A tryptophan with a lysine one helical turn away marks this site on the retrotransposon gag domain-containing protein of Austropuccinia psidii MF-1. An 82-residue helical minibinder lies across it. All structures and effects on binding here come from computer prediction, not measurement.

Target: MFQEDFNIPDELIVGKLHSLFTRTTNEWYYKISQDHGKNDWPWWKSEVIAKRANNSWRFKMENAFESAIFNSEKDKPLTWFLKQKDRLSAFHSDLSDSMINMKRLRRCGGELEHAIKFRCVEPCSSEDYINAMEDIITR

Starting binder: SATQEDLDALSEDDKLEVLYEAVEFIDNFIKAWKASGAPKTAESFIKGLRDEIEENEDGLMPETVFVLYSVADSLTDHYFNN

Here is the predicted structure of the unmutated complex.
Amino acid sequence: MFQEDFNIPDELIVGKLHSLFTRTTNEWYYKISQDHGKNDWPWWKSEVIAKRANNSWRFKMENAFESAIFNSEKDKPLTWFLKQKDRLSAFHSDLSDSMINMKRLRRCGGELEHAIKFRCVEPCSSEDYINAMEDIITR
Amino acid sequence: SATQEDLDALSEDDKLEVLYEAVEFIDNFIKAWKASGAPKTAESFIKGLRDEIEENEDGLMPETVFVLYSVADSLTDHYFNN
């Protein structure tokens, strides 16, 4: 008499998740099924992680970047500049260092941005801008 | 408690967060269940899943709790009602 061992029913779990989220998962659910022959749990998990990293994480990082105005009472120039660079890298993978600097300076507020630019003669590195910020703030 | 209507009303980003939270929960449960001494049966898996949801639901988005119980219900229907 044969009894099969219980195997975790990947396709049932994935199928139910897809049915609950249809539009969110529709495009890639059918693509995975076509490309790999089925929607196994490891593949599905991998796609959800990648999709989240691409969509929600990028959106969250963009919002965090845009809302984080430099505050000299709370922020340290080096730490703030590095954190903003990490945020930018999440949703812009193709920016030059020059553009990354410009975008970060724009989040300093108009007065500080202009003061930094007045002190830094082009071409300027991130370090040049950070040093200028520190000089302005310590006064 | 959350419903399908509540889930459908979320933004696409929030739906993806719910989906991610559910997937992480299920993956962690599968790993723990495999490592446990539990009988390797559908009954054990489904009961274990329901118990884990109940134990942890205060730390989950309500929509995630709805999704997780929906998965458990689908498995119950498949193994015990079909």

Substitutions are always in the binder. Each variant is made from, and compared with, the best design so far, and only improvements are carried forward.

## Variant 1, helix 2

Problem: Would glutamate 17 to alanine tighten or loosen the grip on the target?

Solution: Neither, by prediction. A salt bridge to target Arg52 disappears, but binder Asp14 gains one to target Arg87, perhaps compensating.

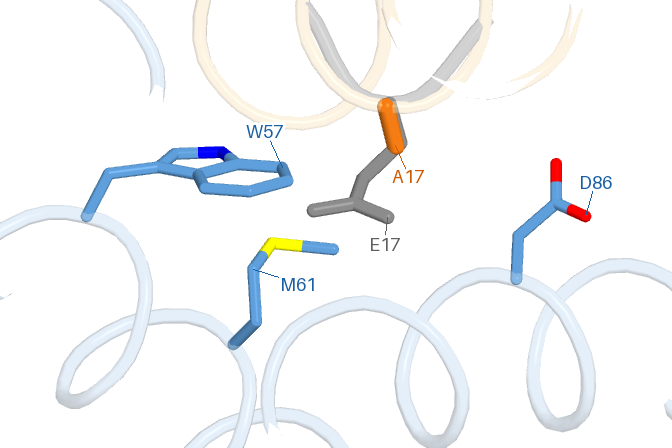
Glutamate 17 to alanine near target Trp57, Met61 and Asp86, with the old binder overlaid on the new pose (old side chain gray, new orange, target blue). These views use one predicted model apiece and draw its polar contacts as dashes; the text follows the consensus of the predictions, so the two can differ.

## Variant 2, helix 2

Problem: Is glutamate 12 to alanine likely to make the binder stickier?

Solution: No, it is predicted to be less sticky. Alanine cannot keep glutamate's hydrogen bond to target Thr24, which probably explains the loss.

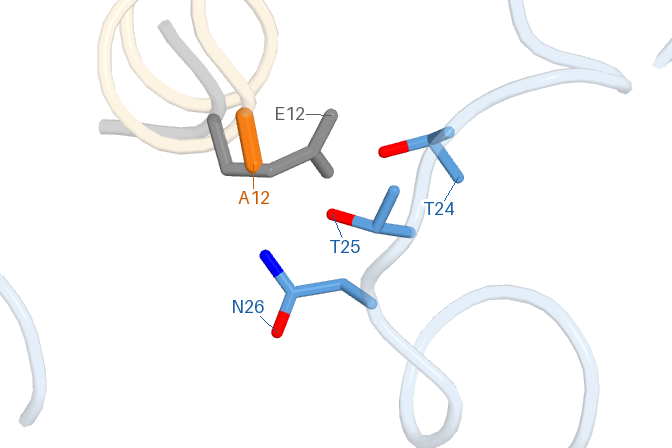
Glutamate 12 to alanine near target Thr24, Thr25 and Asn26.

## Variant 3, helix 2

Problem: Is glutamate 21 to asparagine worth pursuing?

Solution: Yes, predicted binding improves, and it is kept. Glutamate has no stable partner, whereas asparagine hydrogen-bonds to target Asp86. A neutral amide plausibly suits that acidic neighbor better. Binder Asp13 also gains contacts with target Trp57 and Lys60.

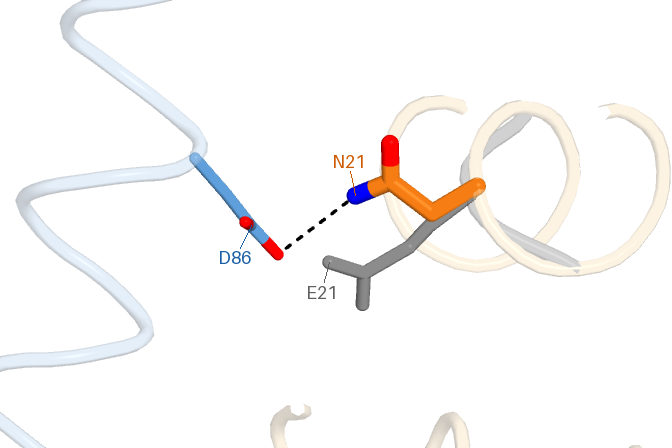
Glutamate 21 to asparagine near target Asp86, with the old binder overlaid.

## Variant 4, helix 2

Problem: Do aspartate 13 to serine and lysine 15 to leucine make this binder stickier?

Solution: No, it is modelled as about equally sticky. Serine still meets target Trp57, though without the backbone hydrogen bond, and leucine takes over lysine's contact with target Phe21.

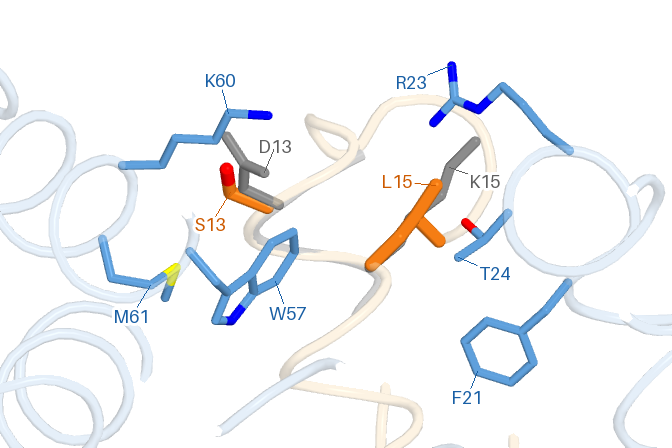
Aspartate 13 to serine and lysine 15 to leucine near target Phe21 and Trp57.

## Variant 5, helix 2

Problem: Would lysine 15 to tyrosine with leucine 19 to valine tighten or loosen the grip?

Solution: Loosen it, by prediction. Tyrosine adds hydrogen bonds to the target backbone, but the shorter valine loses target Leu17, Trp28 and Trp44. Poorer hydrophobic filling may be responsible, though neither substitution is tested alone.

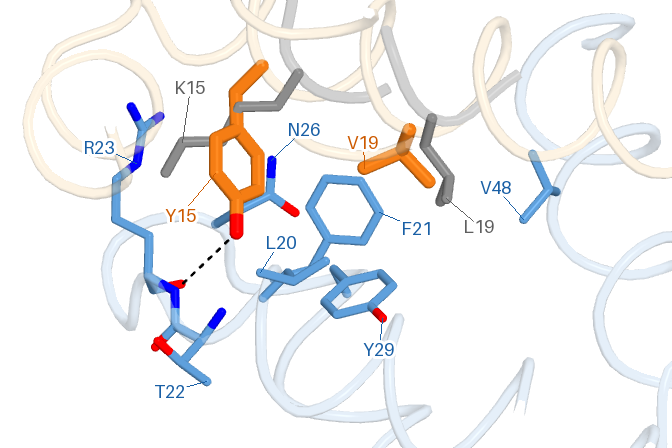
Lysine 15 to tyrosine and leucine 19 to valine near target Phe21, Arg23 and Val48.

## Variant 6, helix 2

Problem: Is tyrosine 20 to glutamine likely to make the binder stickier?

Solution: No, weaker binding is expected. Glutamine retains tyrosine's contacts with target Val48 and Arg52, but binder Asp13 loses target Trp57 and Lys60, so the cost may be indirect.

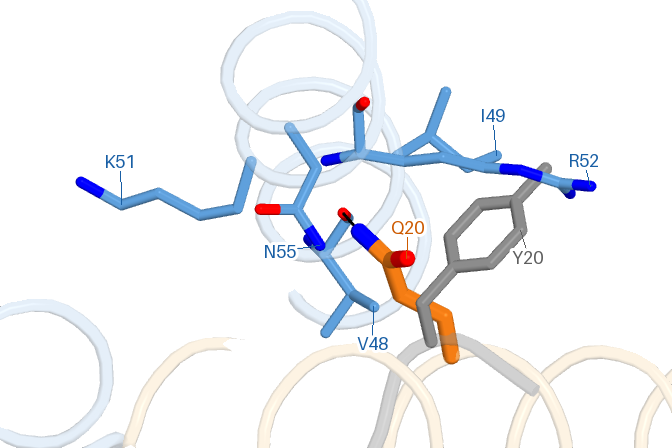
Tyrosine 20 to glutamine near target Val48 and Arg52.

## Variant 7, a loop

Problem: Is methionine 61 to serine worth pursuing?

Solution: Not for binding, which is predicted to stay about the same. Serine gives up methionine's contacts with target Leu82, Lys83 and Asp86. These may matter little, or gains along binder helix 2 may offset them.

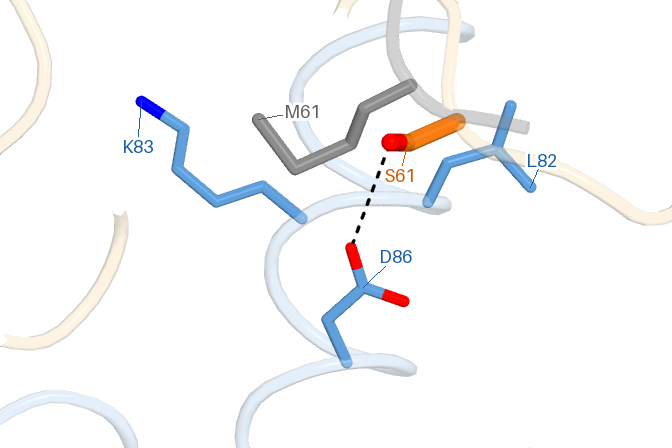
Methionine 61 to serine near target Leu82, Lys83 and Asp86.

## Variant 8, helix 2

Problem: Does glutamate 12 to aspartate make this binder stickier?

Solution: No, computed binding is about equal. The shorter acid hydrogen-bonds to target Thr25 and Asn26 instead of Thr24, apparently preserving a polar attachment that alanine cannot.

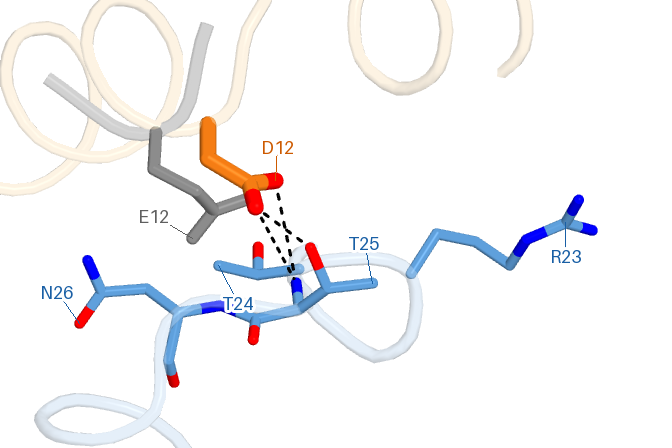
Glutamate 12 to aspartate near target Thr24, Thr25 and Asn26.

## Variant 9, helix 4

Problem: Would valine 71 to aspartate tighten or loosen the grip?

Solution: Loosen it greatly, by prediction. Valine nestles against target Ile13 and Leu17, where burying a charge is probably costly. The variant cannot be placed reliably on the target, so its contacts are unknown.

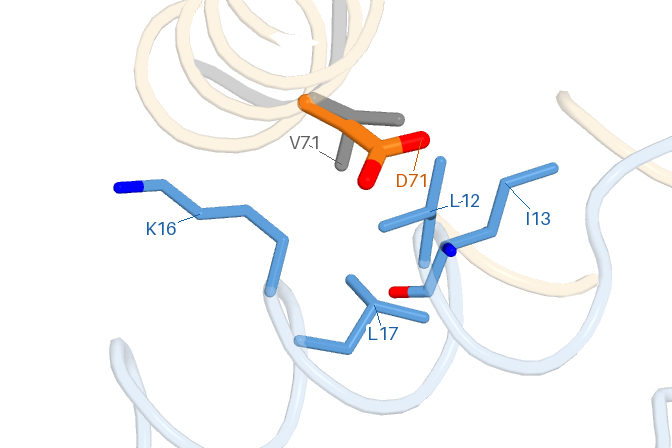
Valine 71 to aspartate, overlaid on the earlier pose, near target Ile13 and Leu17.

## Variant 10, helix 2

Problem: Is glutamate 17 to alanine with tyrosine 20 to glutamine likely to make the binder stickier?

Solution: Yes, it is predicted to be stickier, and both are kept. Alanine sacrifices the salt bridge to target Arg52 but removes a negative charge beside target Asp86. Glutamine meets target Ile49 and Trp57 rather than Val48 and Arg52. Separately, the substitutions were neutral (in the starting binder) and harmful, respectively, so their effects appear to depend on their neighbors.

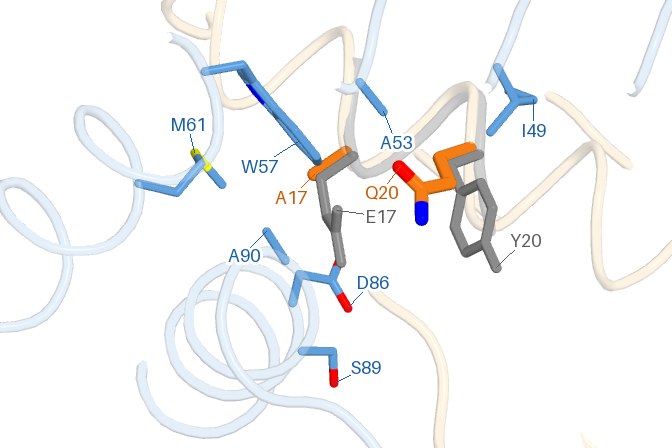
Glutamate 17 to alanine and tyrosine 20 to glutamine near target Ile49, Trp57 and Asp86.

## Variant 11, helix 4

Problem: Is threonine 64 to tryptophan worth pursuing?

Solution: No, predicted binding is far worse. Threonine only grazes target Asp86, while tryptophan presses against it, possibly screening the charge from water.

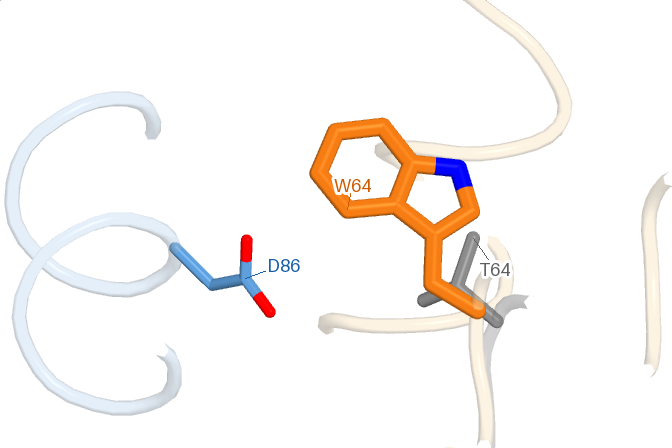
Threonine 64 to tryptophan near target Asp86.

## Variant 12, helix 2

Problem: Does aspartate 14 to serine make this binder stickier?

Solution: No, it is modelled as less sticky. Aspartate forms a salt bridge with target Arg87 and serine finds no lasting partner, suggesting that the charge pair contributes.

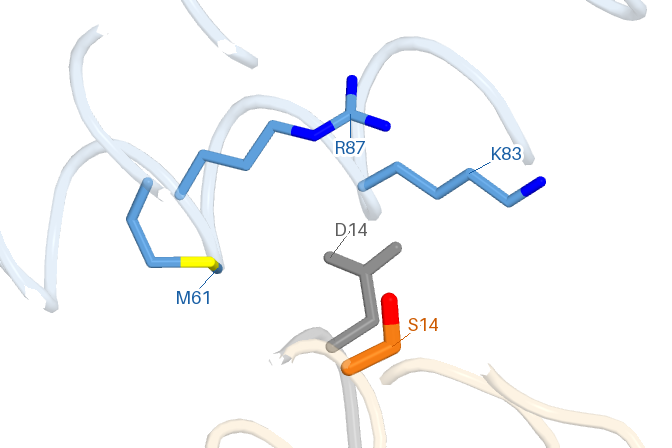
Aspartate 14 to serine near target Lys83 and Arg87.

## Variant 13, a loop

Problem: Would threonine 41 to asparagine tighten or loosen the grip?

Solution: Loosen it, by prediction. Both side chains merely brush target Phe6, so local contacts do not explain the result.

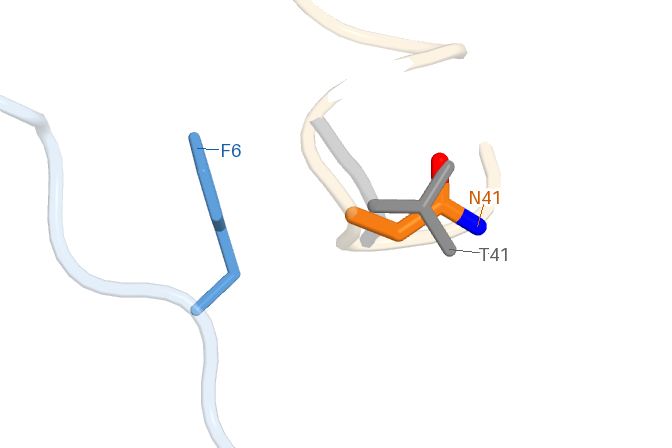
Threonine 41 to asparagine near target Phe6.

## Variant 14, helix 2

Problem: Is alanine 17 to tyrosine likely to make the binder stickier?

Solution: No, far weaker binding is expected. Where alanine makes little contact, the ring lies against target Asp86, and binder Asp13 loses target Trp57. The added bulk may disturb how the helix sits.

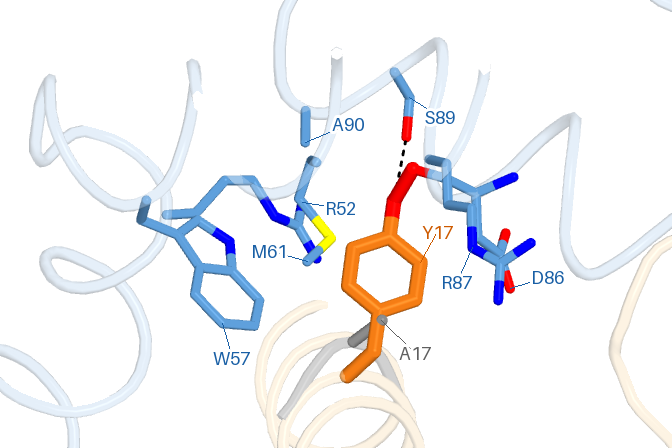
Alanine 17 to tyrosine near target Trp57 and Asp86.

## Variant 15, helices 1 and 2

Problem: Is leucine 7 to alanine with aspartate 27 to tryptophan worth pursuing?

Solution: No, predicted binding falls sharply. Alanine loses leucine's contacts with target Leu20 and Phe21. Tryptophan still touches target Trp41 and Lys45, but without aspartate's hydrogen bond and salt bridge. Either substitution, or both, could be responsible.

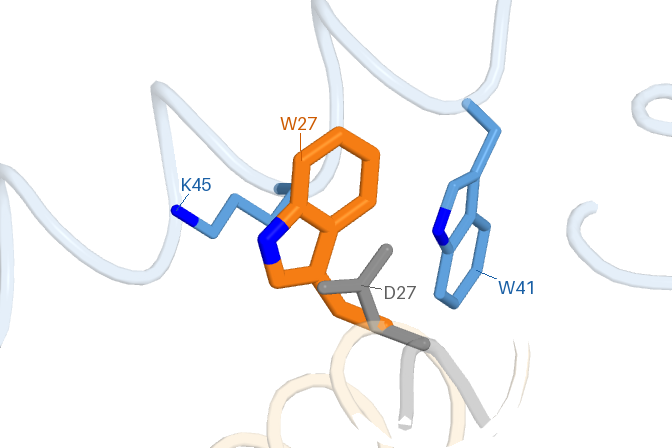
Aspartate 27 to tryptophan near target Trp41 and Lys45.

## Variant 16, helix 2

Problem: Does tryptophan 33 to phenylalanine make this binder stickier?

Solution: No, it is modelled as far less sticky. Both rings rest against target Phe6 and Ile8. The smaller one may cover them less fully, and contacts shift at the helix's other end, but neither clearly explains so large a loss.

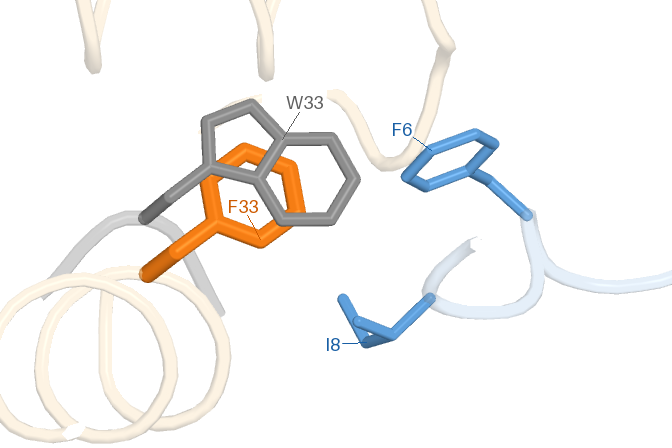
Tryptophan 33 to phenylalanine near target Phe6 and Ile8.

## Variant 17, helix 4

Problem: Would valine 67 to alanine tighten or loosen the grip?

Solution: Tighten it, by prediction, and it is kept. Alanine retains contact with target Phe21 and gives up Leu20, while binder Leu19 regains target Trp28 and Val48. The smaller side chain may let the neighboring helix settle more closely.

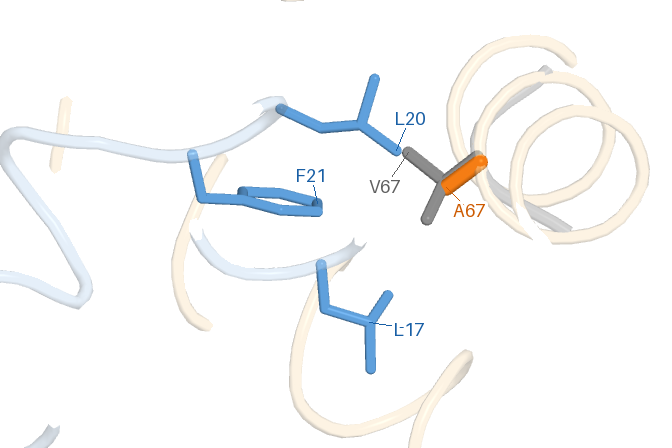
Valine 67 to alanine near target Leu17, Leu20 and Phe21.

## Variant 18, helix 2

Problem: Is aspartate 27 to glutamine likely to make the binder stickier?

Solution: No, it is predicted to be far less sticky. Glutamine still touches target Lys45 but loses both the salt bridge to it and the hydrogen bond to target Trp41. This single substitution suggests that the short acid is an anchor.

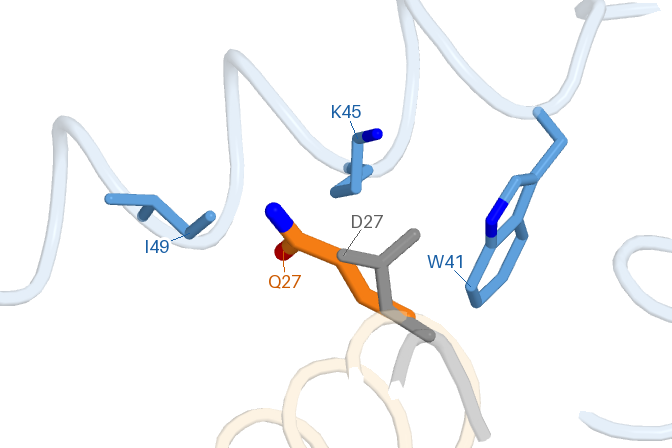
Aspartate 27 to glutamine near target Trp41 and Lys45.

## What this target wants

The best design overall is variant 17, with far better predicted binding than the start. It carries glutamate 17 to alanine, tyrosine 20 to glutamine, glutamate 21 to asparagine and valine 67 to alanine.

Final binder: SATQEDLDALSEDDKLAVLQNAVEFIDNFIKAWKASGAPKTAESFIKGLRDEIEENEDGLMPETVFALYSVADSLTDHYFNN

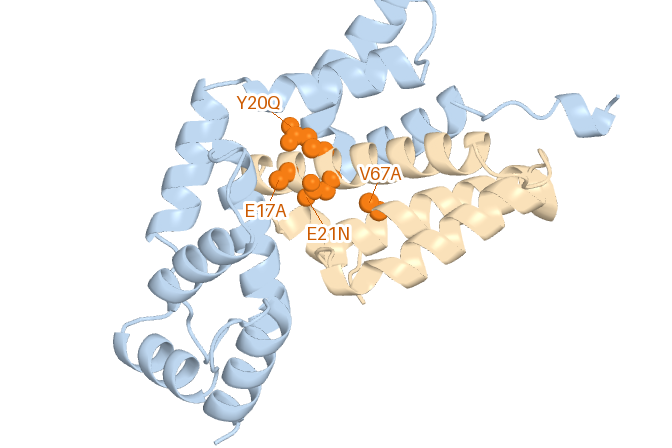
The final complex, with the target pale blue, the binder pale orange and the substituted side chains as orange spheres.

The predictions favor a hydrophobic core built mainly from binder helices 2 and 4. Binder Val71 meets target Ile13 and Leu17, Trp33 covers target Phe6 and Ile8, and Leu19 reaches target Phe21, Trp28 and Trp44. Size appears to matter in both directions, with the larger ring preferred at binder position 33 and the smaller side chain at 67.

Around this core, they favor matched polar partners: binder Asp27 for target Trp41 and Lys45, binder Asp14 for target Arg87, and either acid at binder position 12 for target Thr24 or Thr25. Near target Asp86, they favor the binder's neutral Asn21 and small Ala17, with its Gln20 appearing in an improvement only alongside that alanine.

The changes to avoid, by these predictions, are a negative charge at binder position 71, bulky aromatics at 17 or 64, and removal of the acids at 12, 14 and especially 27.